# Refining a nanobody against an archaeal MoaD/ThiS family protein

The target is a MoaD/ThiS family protein from a Thorarchaeota archaeon. Members of this family are small sulfur carriers with a ubiquitin-like fold. The site spans several strands, the neighboring helices and loops, and the C-terminal tail.

Target sequence: MKITIRFRGPIAREIENGTLEMELDDGLTIHELFANMLEHDSYLQNVWRDPTEIDRDSMILHNEVDIGITGGLKTILKDGDILMLLPLVHGG

Starting nanobody: QVQLQESGGGLVQAGGSLRLSCAASGSNFRIYLGGWYRQAPGKEREFVATIYDDGTTYYADSVKGRFTISRDNAKNTVYLQMNSLKPEDTAVYYCAVVLEYPDDPDDEYVYWGQGTQVTVSS

In silico complex, binder last:
């Protein structure tokens, strides 16, 4: 399956077009996708130690819906899914 | 600089109601997405509800039917009406907003408030 990850905020400047495309086996969870991403990206490994830290630091949208609706990091991915990682910043 | 002001928390008896408010101050933006999260001591942050600029809403199963999220775009404010409160709803509630700026709509952040305590006694 092919998954698109769209990054926002400062991390997006370190990634071409703020976007990462990944090709993985069918039926993986978001947690497994993020674990694979971190295993293969040296820059992102320095930002996050594990998938739980990504969820801590971000609002994650799965096809425009907060993953808290779809099962959190256990959400099952399908071919063509889009994840958007919106960094959490402390307001004022 | 965007500032979020959460209010409306407090102590309430089980079965009671509270209304949370989250006002975003600043200029030259609109709220694309507003939402509420909660975190009880020793637990991870839990999604509660979101509302989009088109009025579409989503709720966690644990609050569906009891909580209502709404927004007032003129005031840049997001509300959470909490009815039939349970002791399990006790947490710090955080407002989260995704802002959209006319000059840079693709460089979005989630602004997260300081939190407001909700305590539901049995």
């Amino acid at each position: 399956m092919k998954i698109t990850i769209r990054f926002r905020g400062p991390i997006a400047r370190e990634i071409e077009n703020g976007t990462l495309e990944m090709e993985l086996d069918d039926g993986l969870t978001i947690h497994e996708l993020f674990a694979n991403m971190l295993e293969h990206d040296s820059y992102l490994q320095n930002v996050w130690r594990d998938p739980t830290e990504i969820d801590r630091d971000s609002m994650i949208l799965h096809n425009e819906v907060d993953i808290g609706i779809t099962g959190g990091l256990k959400t099952i991915l399908k071919d063509g899914d889009i994840l958007m990682l919106l960094p959490l910043v402390h307001g004022g | 600089q965007v500032q979020l002001q959460e209010s409306g928390g407090g102590l309430v008896q089980a079965g009671g109601s509270l209304r949370l408010s989250c006002a975003a101050s600043g200029s030259n933006f609109r709220i694309y997405l507003g939402g509420w999260y909660r975190q009880a001591p020793g637990k991870e942050r839990e999604f509660v509800a979101t509302i989009y600029d088109d009025g579409t809403t989503y709720y966690a199963d644990s609050v569906k039917g009891r909580f209502t999220i709404s927004r007032d775009n003129a005031k840049n404010t997001v509300y959470l009406q909490m009815n039939s409160l349970k002791p399990e709803d006790t947490a710090v509630y955080y407002c989260a907003v995704v802002l959209e700026y006319p000059d840079d709509p693709d460089d979005e952040y989630v602004y997260w408030g300081q939190g407001t305590q909700v305590t539901v006694s049995s």

Nothing here has been assayed, so all structures and effects on binding are computed predictions. Numbering runs sequentially along each chain and follows no antibody scheme. Every replacement is in the binder, and each design is compared with the baseline, the best design so far.

## The CDR3 strand and the CDR2 flank

At the start, binder residues 109 to 112 lie along the target's tail, joined to it by backbone hydrogen bonds. CDR2 meets the target around E64, V65 and I69.

Swapped into the starting design, N28T/Y58L/V110F is predicted to impair binding. Beforehand, binder N28 has no steady contact, Y58 rests on target V65 and I69, and binder V110 sits against target M59, L86 and L88. The variant cannot be placed reliably on the target, and no single replacement can be blamed.

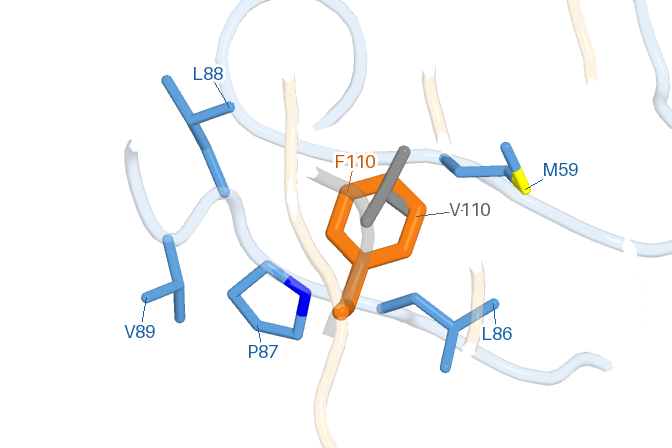
V110F beside target M59, L86 and L88, with the old side chain gray, the new one orange and target residues blue. Here and below, any dashes link polar atoms that lie close in one sampled model; the text goes by what most predictions agree on, which may be fewer bonds.

For the binder carrying Y58L alone, predicted association is on par with the baseline. The smaller leucine keeps target V65 but no longer reaches I69, and binder R45 loses its salt bridge to target D55 and its hydrogen bond to the target S58 backbone. These contacts appear dispensable. The baseline stays as it is.

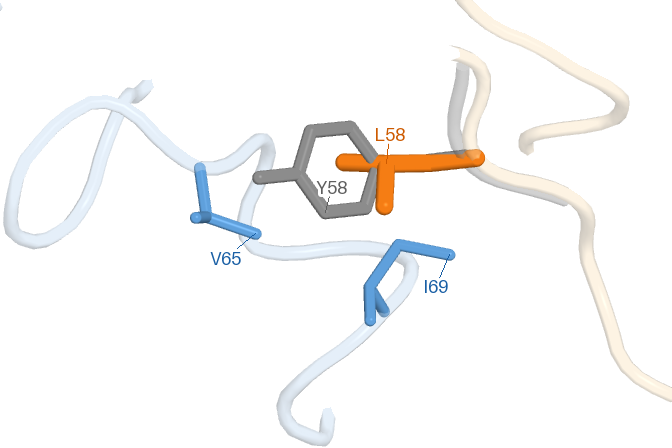
Y58L beside target V65 and I69.

Put simply, Y111S should leave the binder sticking about as before. The tyrosine lies against target V89 and G91, whereas serine only grazes V89. The binder's N-terminus lets go of target G92, while binder E108 gains contacts with target R8 and G9. Gains may offset losses, and the replacement is not kept.

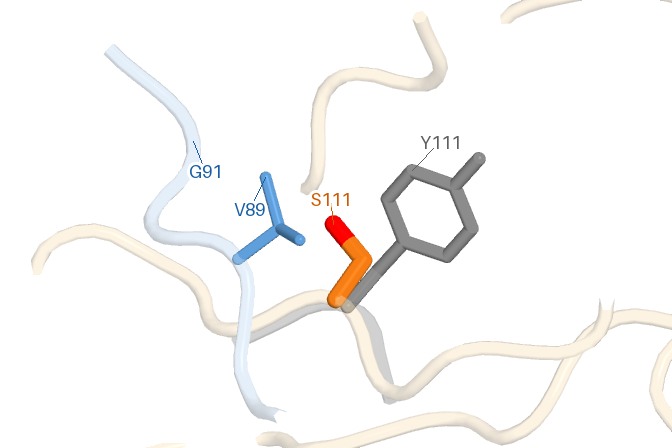
Y111S beside target V89 and G91.

When Y58L/E108K/V110F is applied, predicted binding strengthens greatly, and this design becomes the baseline. Binder F110 retains the valine's packing partners and also covers target S58 and P87, plausibly filling the hydrophobic patch better, although the backbone hydrogen bond to P87 is lost. Where binder E108 only brushes the surface, K108 lies against target R8 and forms a backbone hydrogen bond with G9, despite the nearby like charge. Binder L58 again touches target V65.

Y58L and V110F also occur in the unfavorable first design, so their setting matters. The gain belongs to the combination.

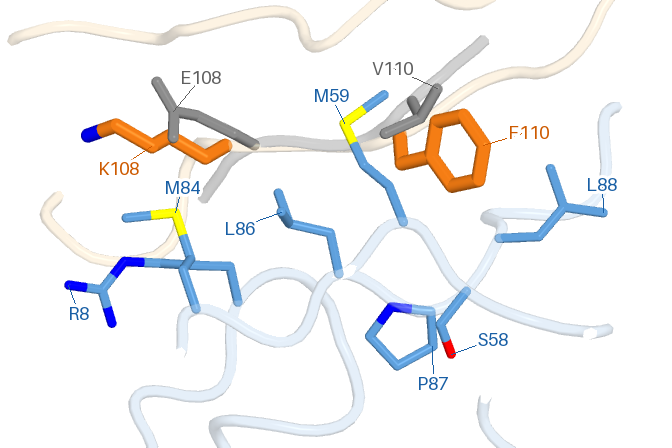
V110F and E108K with target R8, S58, M59, M84 and L86 to L88.

## The CDR3 loop

The binder is next changed by D106N/Y109T/Y111L. What follows is a large predicted impairment. Binder Y109 lies across target G9, P10 and V89 and hydrogen-bonds to R13, but threonine retains only V89. Binder L111 makes just glancing contacts with the tail, and position 106 is peripheral with either side chain. Lost aromatic packing is a likely cause, though the replacements are not separated.

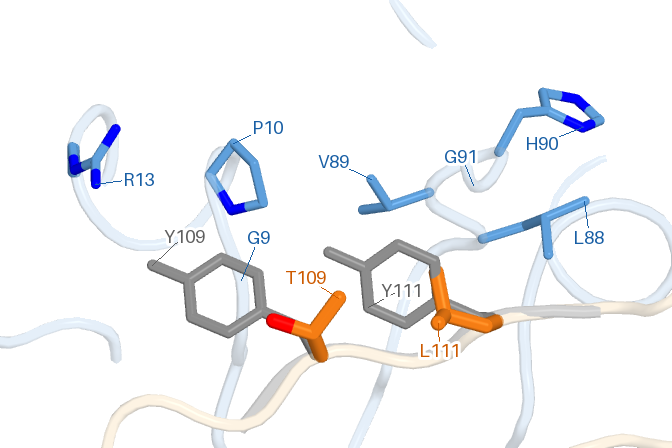
Y109T and Y111L with target G9, P10, R13 and L88 to G91.

After E100A, the binder is expected to hold on more loosely than the baseline does. Neither glutamate nor alanine touches the target steadily, so the contacts do not explain the loss.

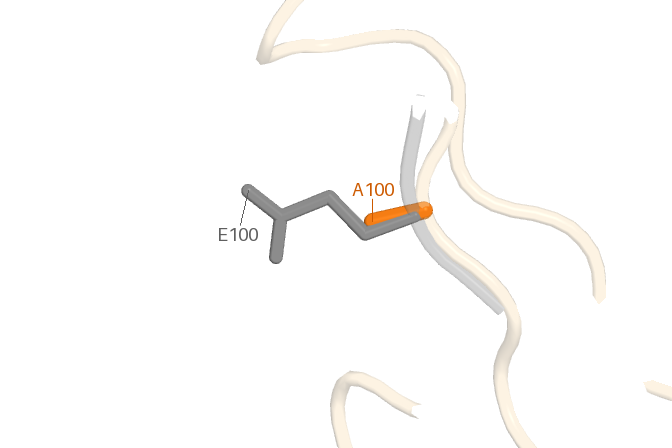
E100A, with no target residue near enough to draw.

## CDR1 and its neighboring loops

Introduced into the baseline, Y32N sharply impairs modelled binding. Binder Y32, in CDR1, hydrogen-bonds to target E64, and the variant has no dependable bound arrangement. Asparagine can also form hydrogen bonds, but may lack the necessary reach and ring surface.

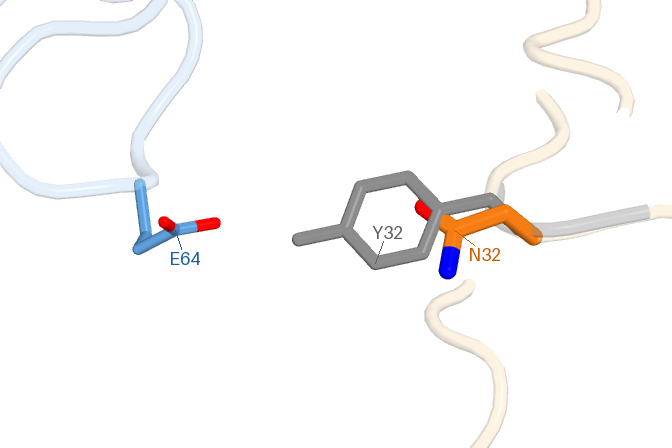
Y32N laid onto the earlier design's pose, beside target E64.

For the binder carrying Y32A/P105G/Y109F, computed association is strongly disfavored. Alanine removes the group that bonds to target E64, and phenylalanine lacks the hydroxyl that bonds to target R13. Binder P105 has no steady contact, though glycine could loosen its loop. With no trustworthy model of the complex, these effects cannot be told apart.

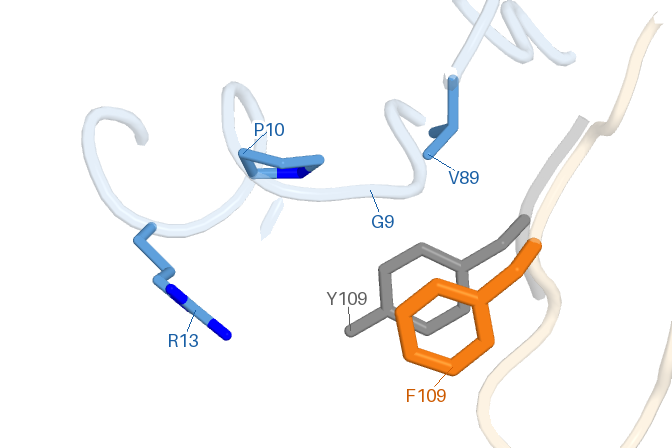
Y109F with target G9, P10, R13 and V89.

In short, P105V should make the binder stick about as tightly as before. Neither residue engages the target steadily, although binder Y37 regains a contact with target M59. The proline ring seems unnecessary here, but valine offers no advantage and is not carried forward.

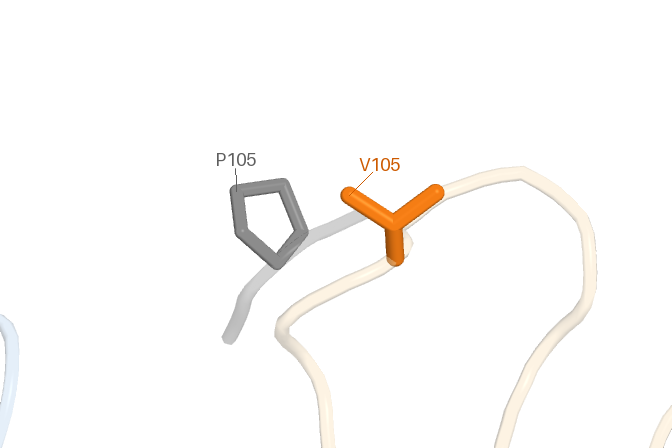
P105V, with no target residue within drawing range.

When Y32R/Y52L/Y109Q is applied, binding is expected to weaken greatly. Each binder tyrosine has a polar partner on the target: Y32 has E64, Y52 has the E64 backbone, and Y109 has R13. The replacements remove these hydroxyls and rings together, which may be why no convincing complex emerges.

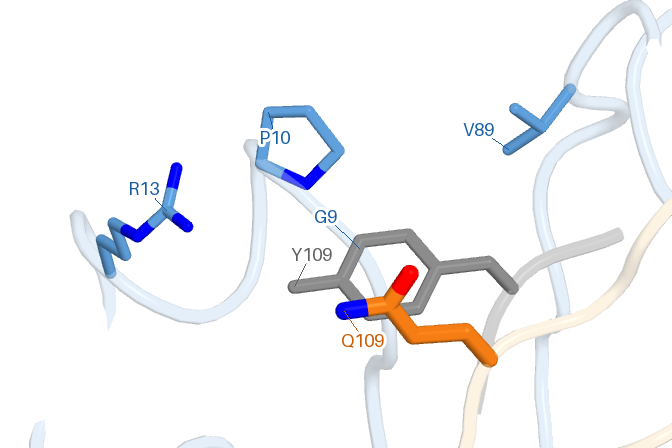
Y109Q with target G9, P10, R13 and V89.

## The target's hydrophobic strand face

The baseline is changed by Y32D/Y59M/F110Y. The predicted result is severe impairment, with no reliable placement. Aspartate would bring negative charge near target E64, and tyrosine would add a hydroxyl among target M59, L86 and L88. Binder Y59 only skims target I69, so it has little contact to lose.

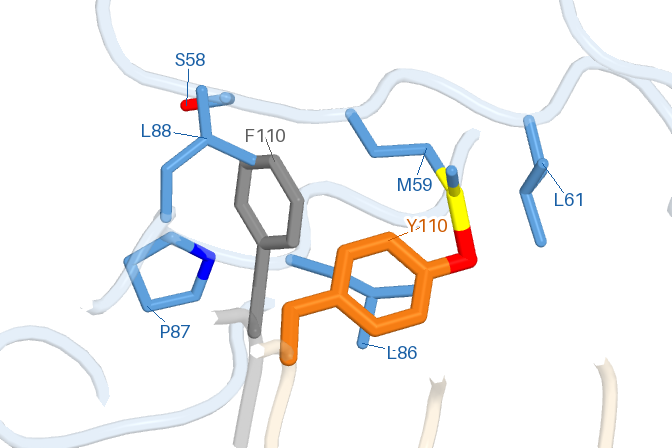
F110Y with target S58, M59, L61 and L86 to L88.

After F110Y alone, the binder is predicted to hold on far more loosely, and its position is again uncertain. An added hydroxyl is therefore enough to do the damage. The largely nonpolar patch around binder F110 probably offers that group too little room, or no partner to repay the cost of shedding water.

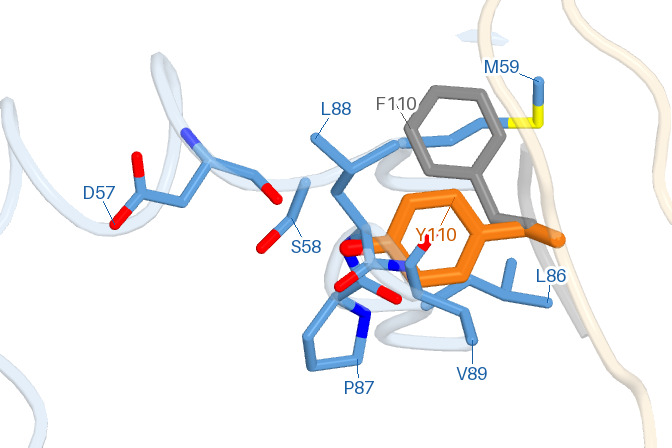
F110Y laid onto the earlier design's pose, with target D57 to M59 and L86 to V89.

Swapped into the baseline, Y32W boosts predicted binding and is carried forward. The hydrogen bond to target E64 gives way to packing against target L61 and M84. That bond is thus not essential, and the broad indole appears to gain more by covering nonpolar surface.

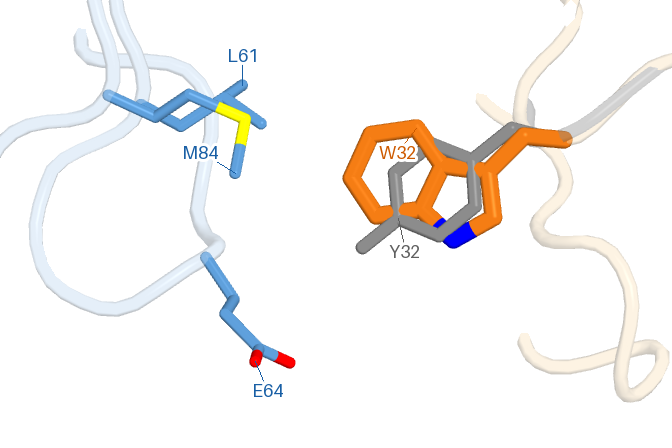
Y32W with target L61, E64 and M84.

## The edges of the site

For the binder carrying K108P, modelled association is strongly disfavored relative to the new baseline. Lysine contacts target R8 and M84 and forms a backbone hydrogen bond with G9, while proline keeps only R8. Neighboring binder Y109 also loses target G9, P10 and R13. Proline has no amide hydrogen and restricts the backbone, so it probably disturbs this whole stretch.

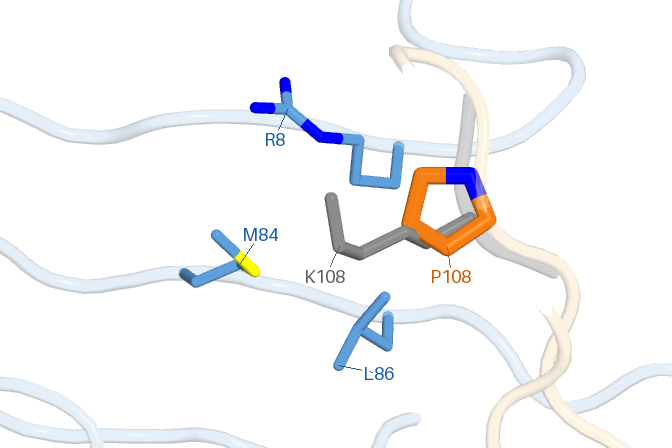
K108P with target R8, M84 and L86.

Put simply, Y59D is expected to leave the binder's grip unchanged. Tyrosine and aspartate both merely graze target I69, which fits the tolerance for such different chemistry. The baseline keeps its tyrosine.

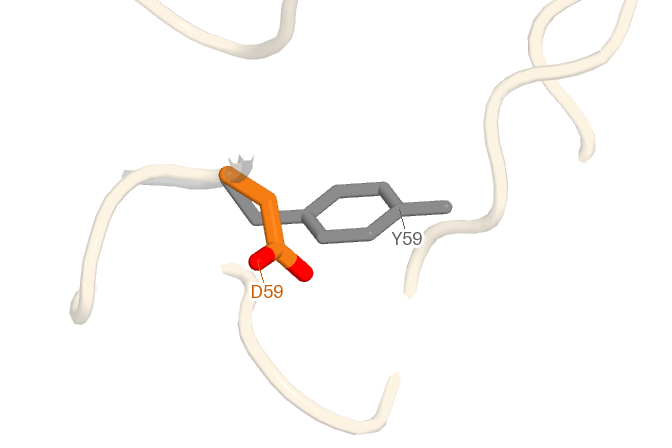
Y59D, with no target residue close enough to show.

## Binder positions 32 and 110

When W32L is applied, the hold on the target should weaken greatly. Tryptophan covers target L61 and M84, whereas the leucine variant cannot be positioned with confidence. Hydrophobicity alone seems insufficient. Taken with the tyrosine and asparagine designs, this suggests a need for a large aromatic ring.

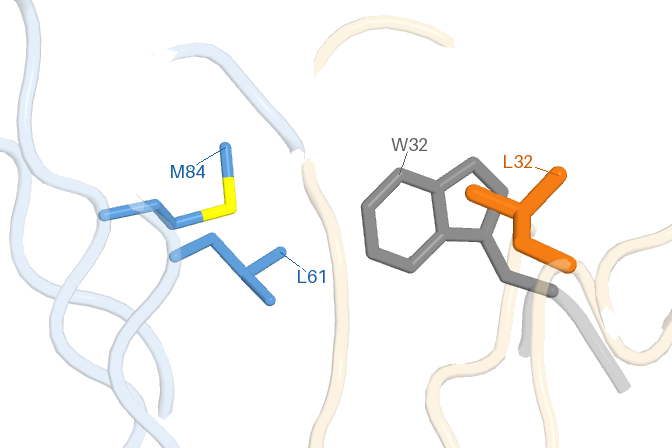
W32L beside target L61 and M84.

The binder is changed by F110Y again, now alongside W32. A large predicted loss follows. Phenylalanine's fit against target M59 and L86 to L88 is replaced by no credible bound arrangement, so the improved CDR1 does not compensate for the hydroxyl.

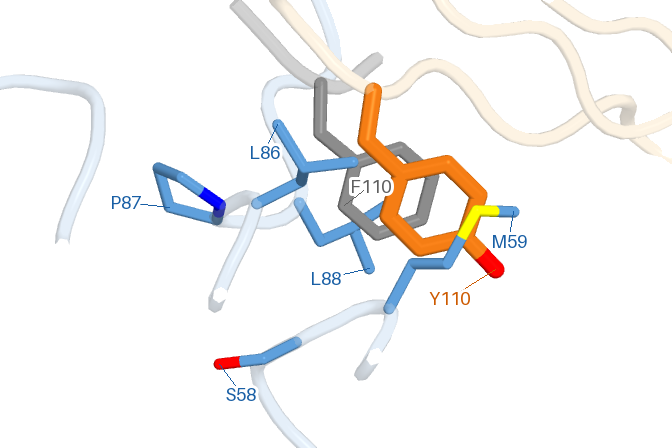
F110Y with target S58, M59 and L86 to L88.

After Y59R/Y109F/F110Y, the computed hold is far looser than the baseline's, and the complex is poorly defined. Binder position 59 is marginal to the interface, while Y109F removes the hydroxyl that meets target R13. Because F110Y alone causes a large loss, this design says little about the other two replacements.

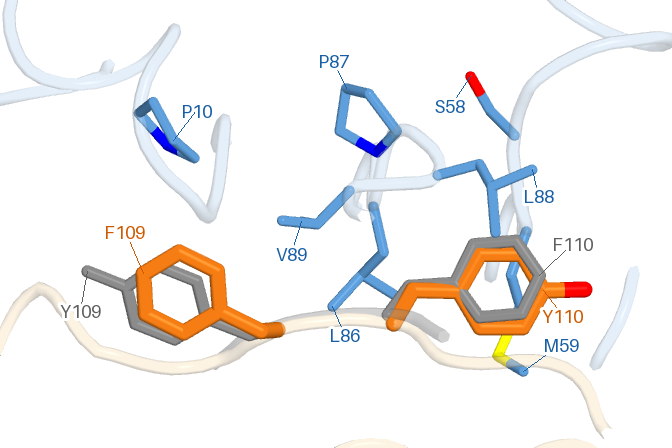
F110Y and Y109F with target P10, S58, M59 and L86 to V89.

Placed in the baseline, F110L greatly impairs predicted binding. Leucine keeps target M59 and L86 and the backbone hydrogen bond to V89, but gives up target S58, P87 and L88. Its nonpolar character suits the patch, yet it apparently covers too little of it.

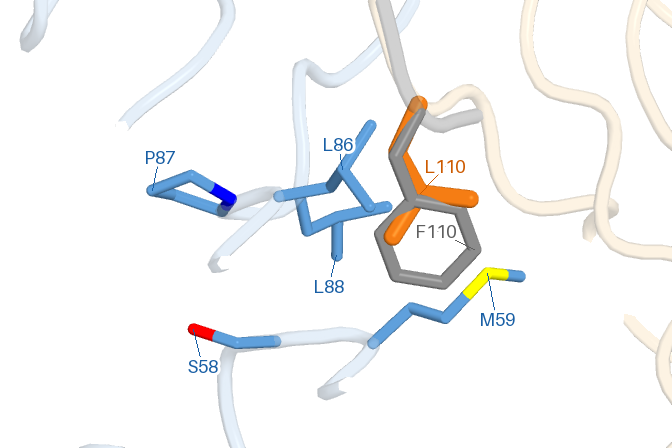
F110L with target S58, M59 and L86 to L88.

## The whole interface

The best design overall carries Y32W/Y58L/E108K/V110F. It is predicted to bind far better than the starting nanobody, with moderate confidence in the modelled interface.

Final sequence: QVQLQESGGGLVQAGGSLRLSCAASGSNFRIWLGGWYRQAPGKEREFVATIYDDGTTLYADSVKGRFTISRDNAKNTVYLQMNSLKPEDTAVYYCAVVLEYPDDPDDKYFYWGQGTQVTVSS

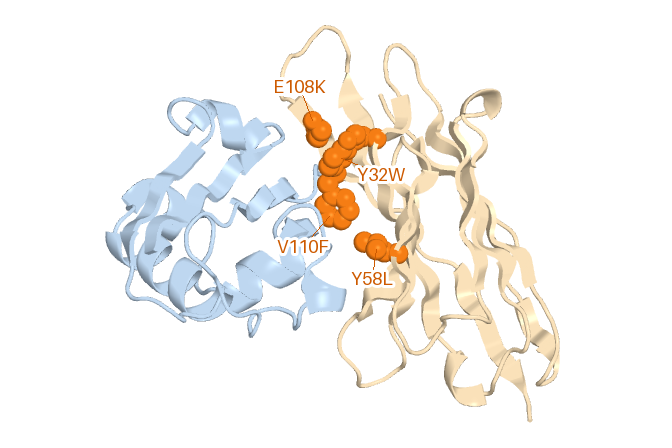
The final complex, with the target pale blue, the binder pale orange and the side chains that differ from the start as orange spheres.

The predictions favor a binder that covers the target's hydrophobic strand face with aromatic rings: tryptophan at binder position 32 against target L61 and M84, and phenylalanine at 110 against target S58, M59 and L86 to L88. Binder position 108 appears to need a backbone able to bond with target G9, which lysine provides. Tyrosine at 109 spans target P10, R13 and V89 and seems worth keeping, although it is only ever replaced in combination. Binder L33, Y37, F47 and Y52 supply surrounding contacts, while positions 58, 59, 105 and 111 tolerate the single replacements tried.

The predictions disfavor small or nonaromatic side chains at binder position 32, proline at 108, and either tyrosine or leucine at 110. They also disfavor alanine at 100, even though that position makes no steady contact with the target.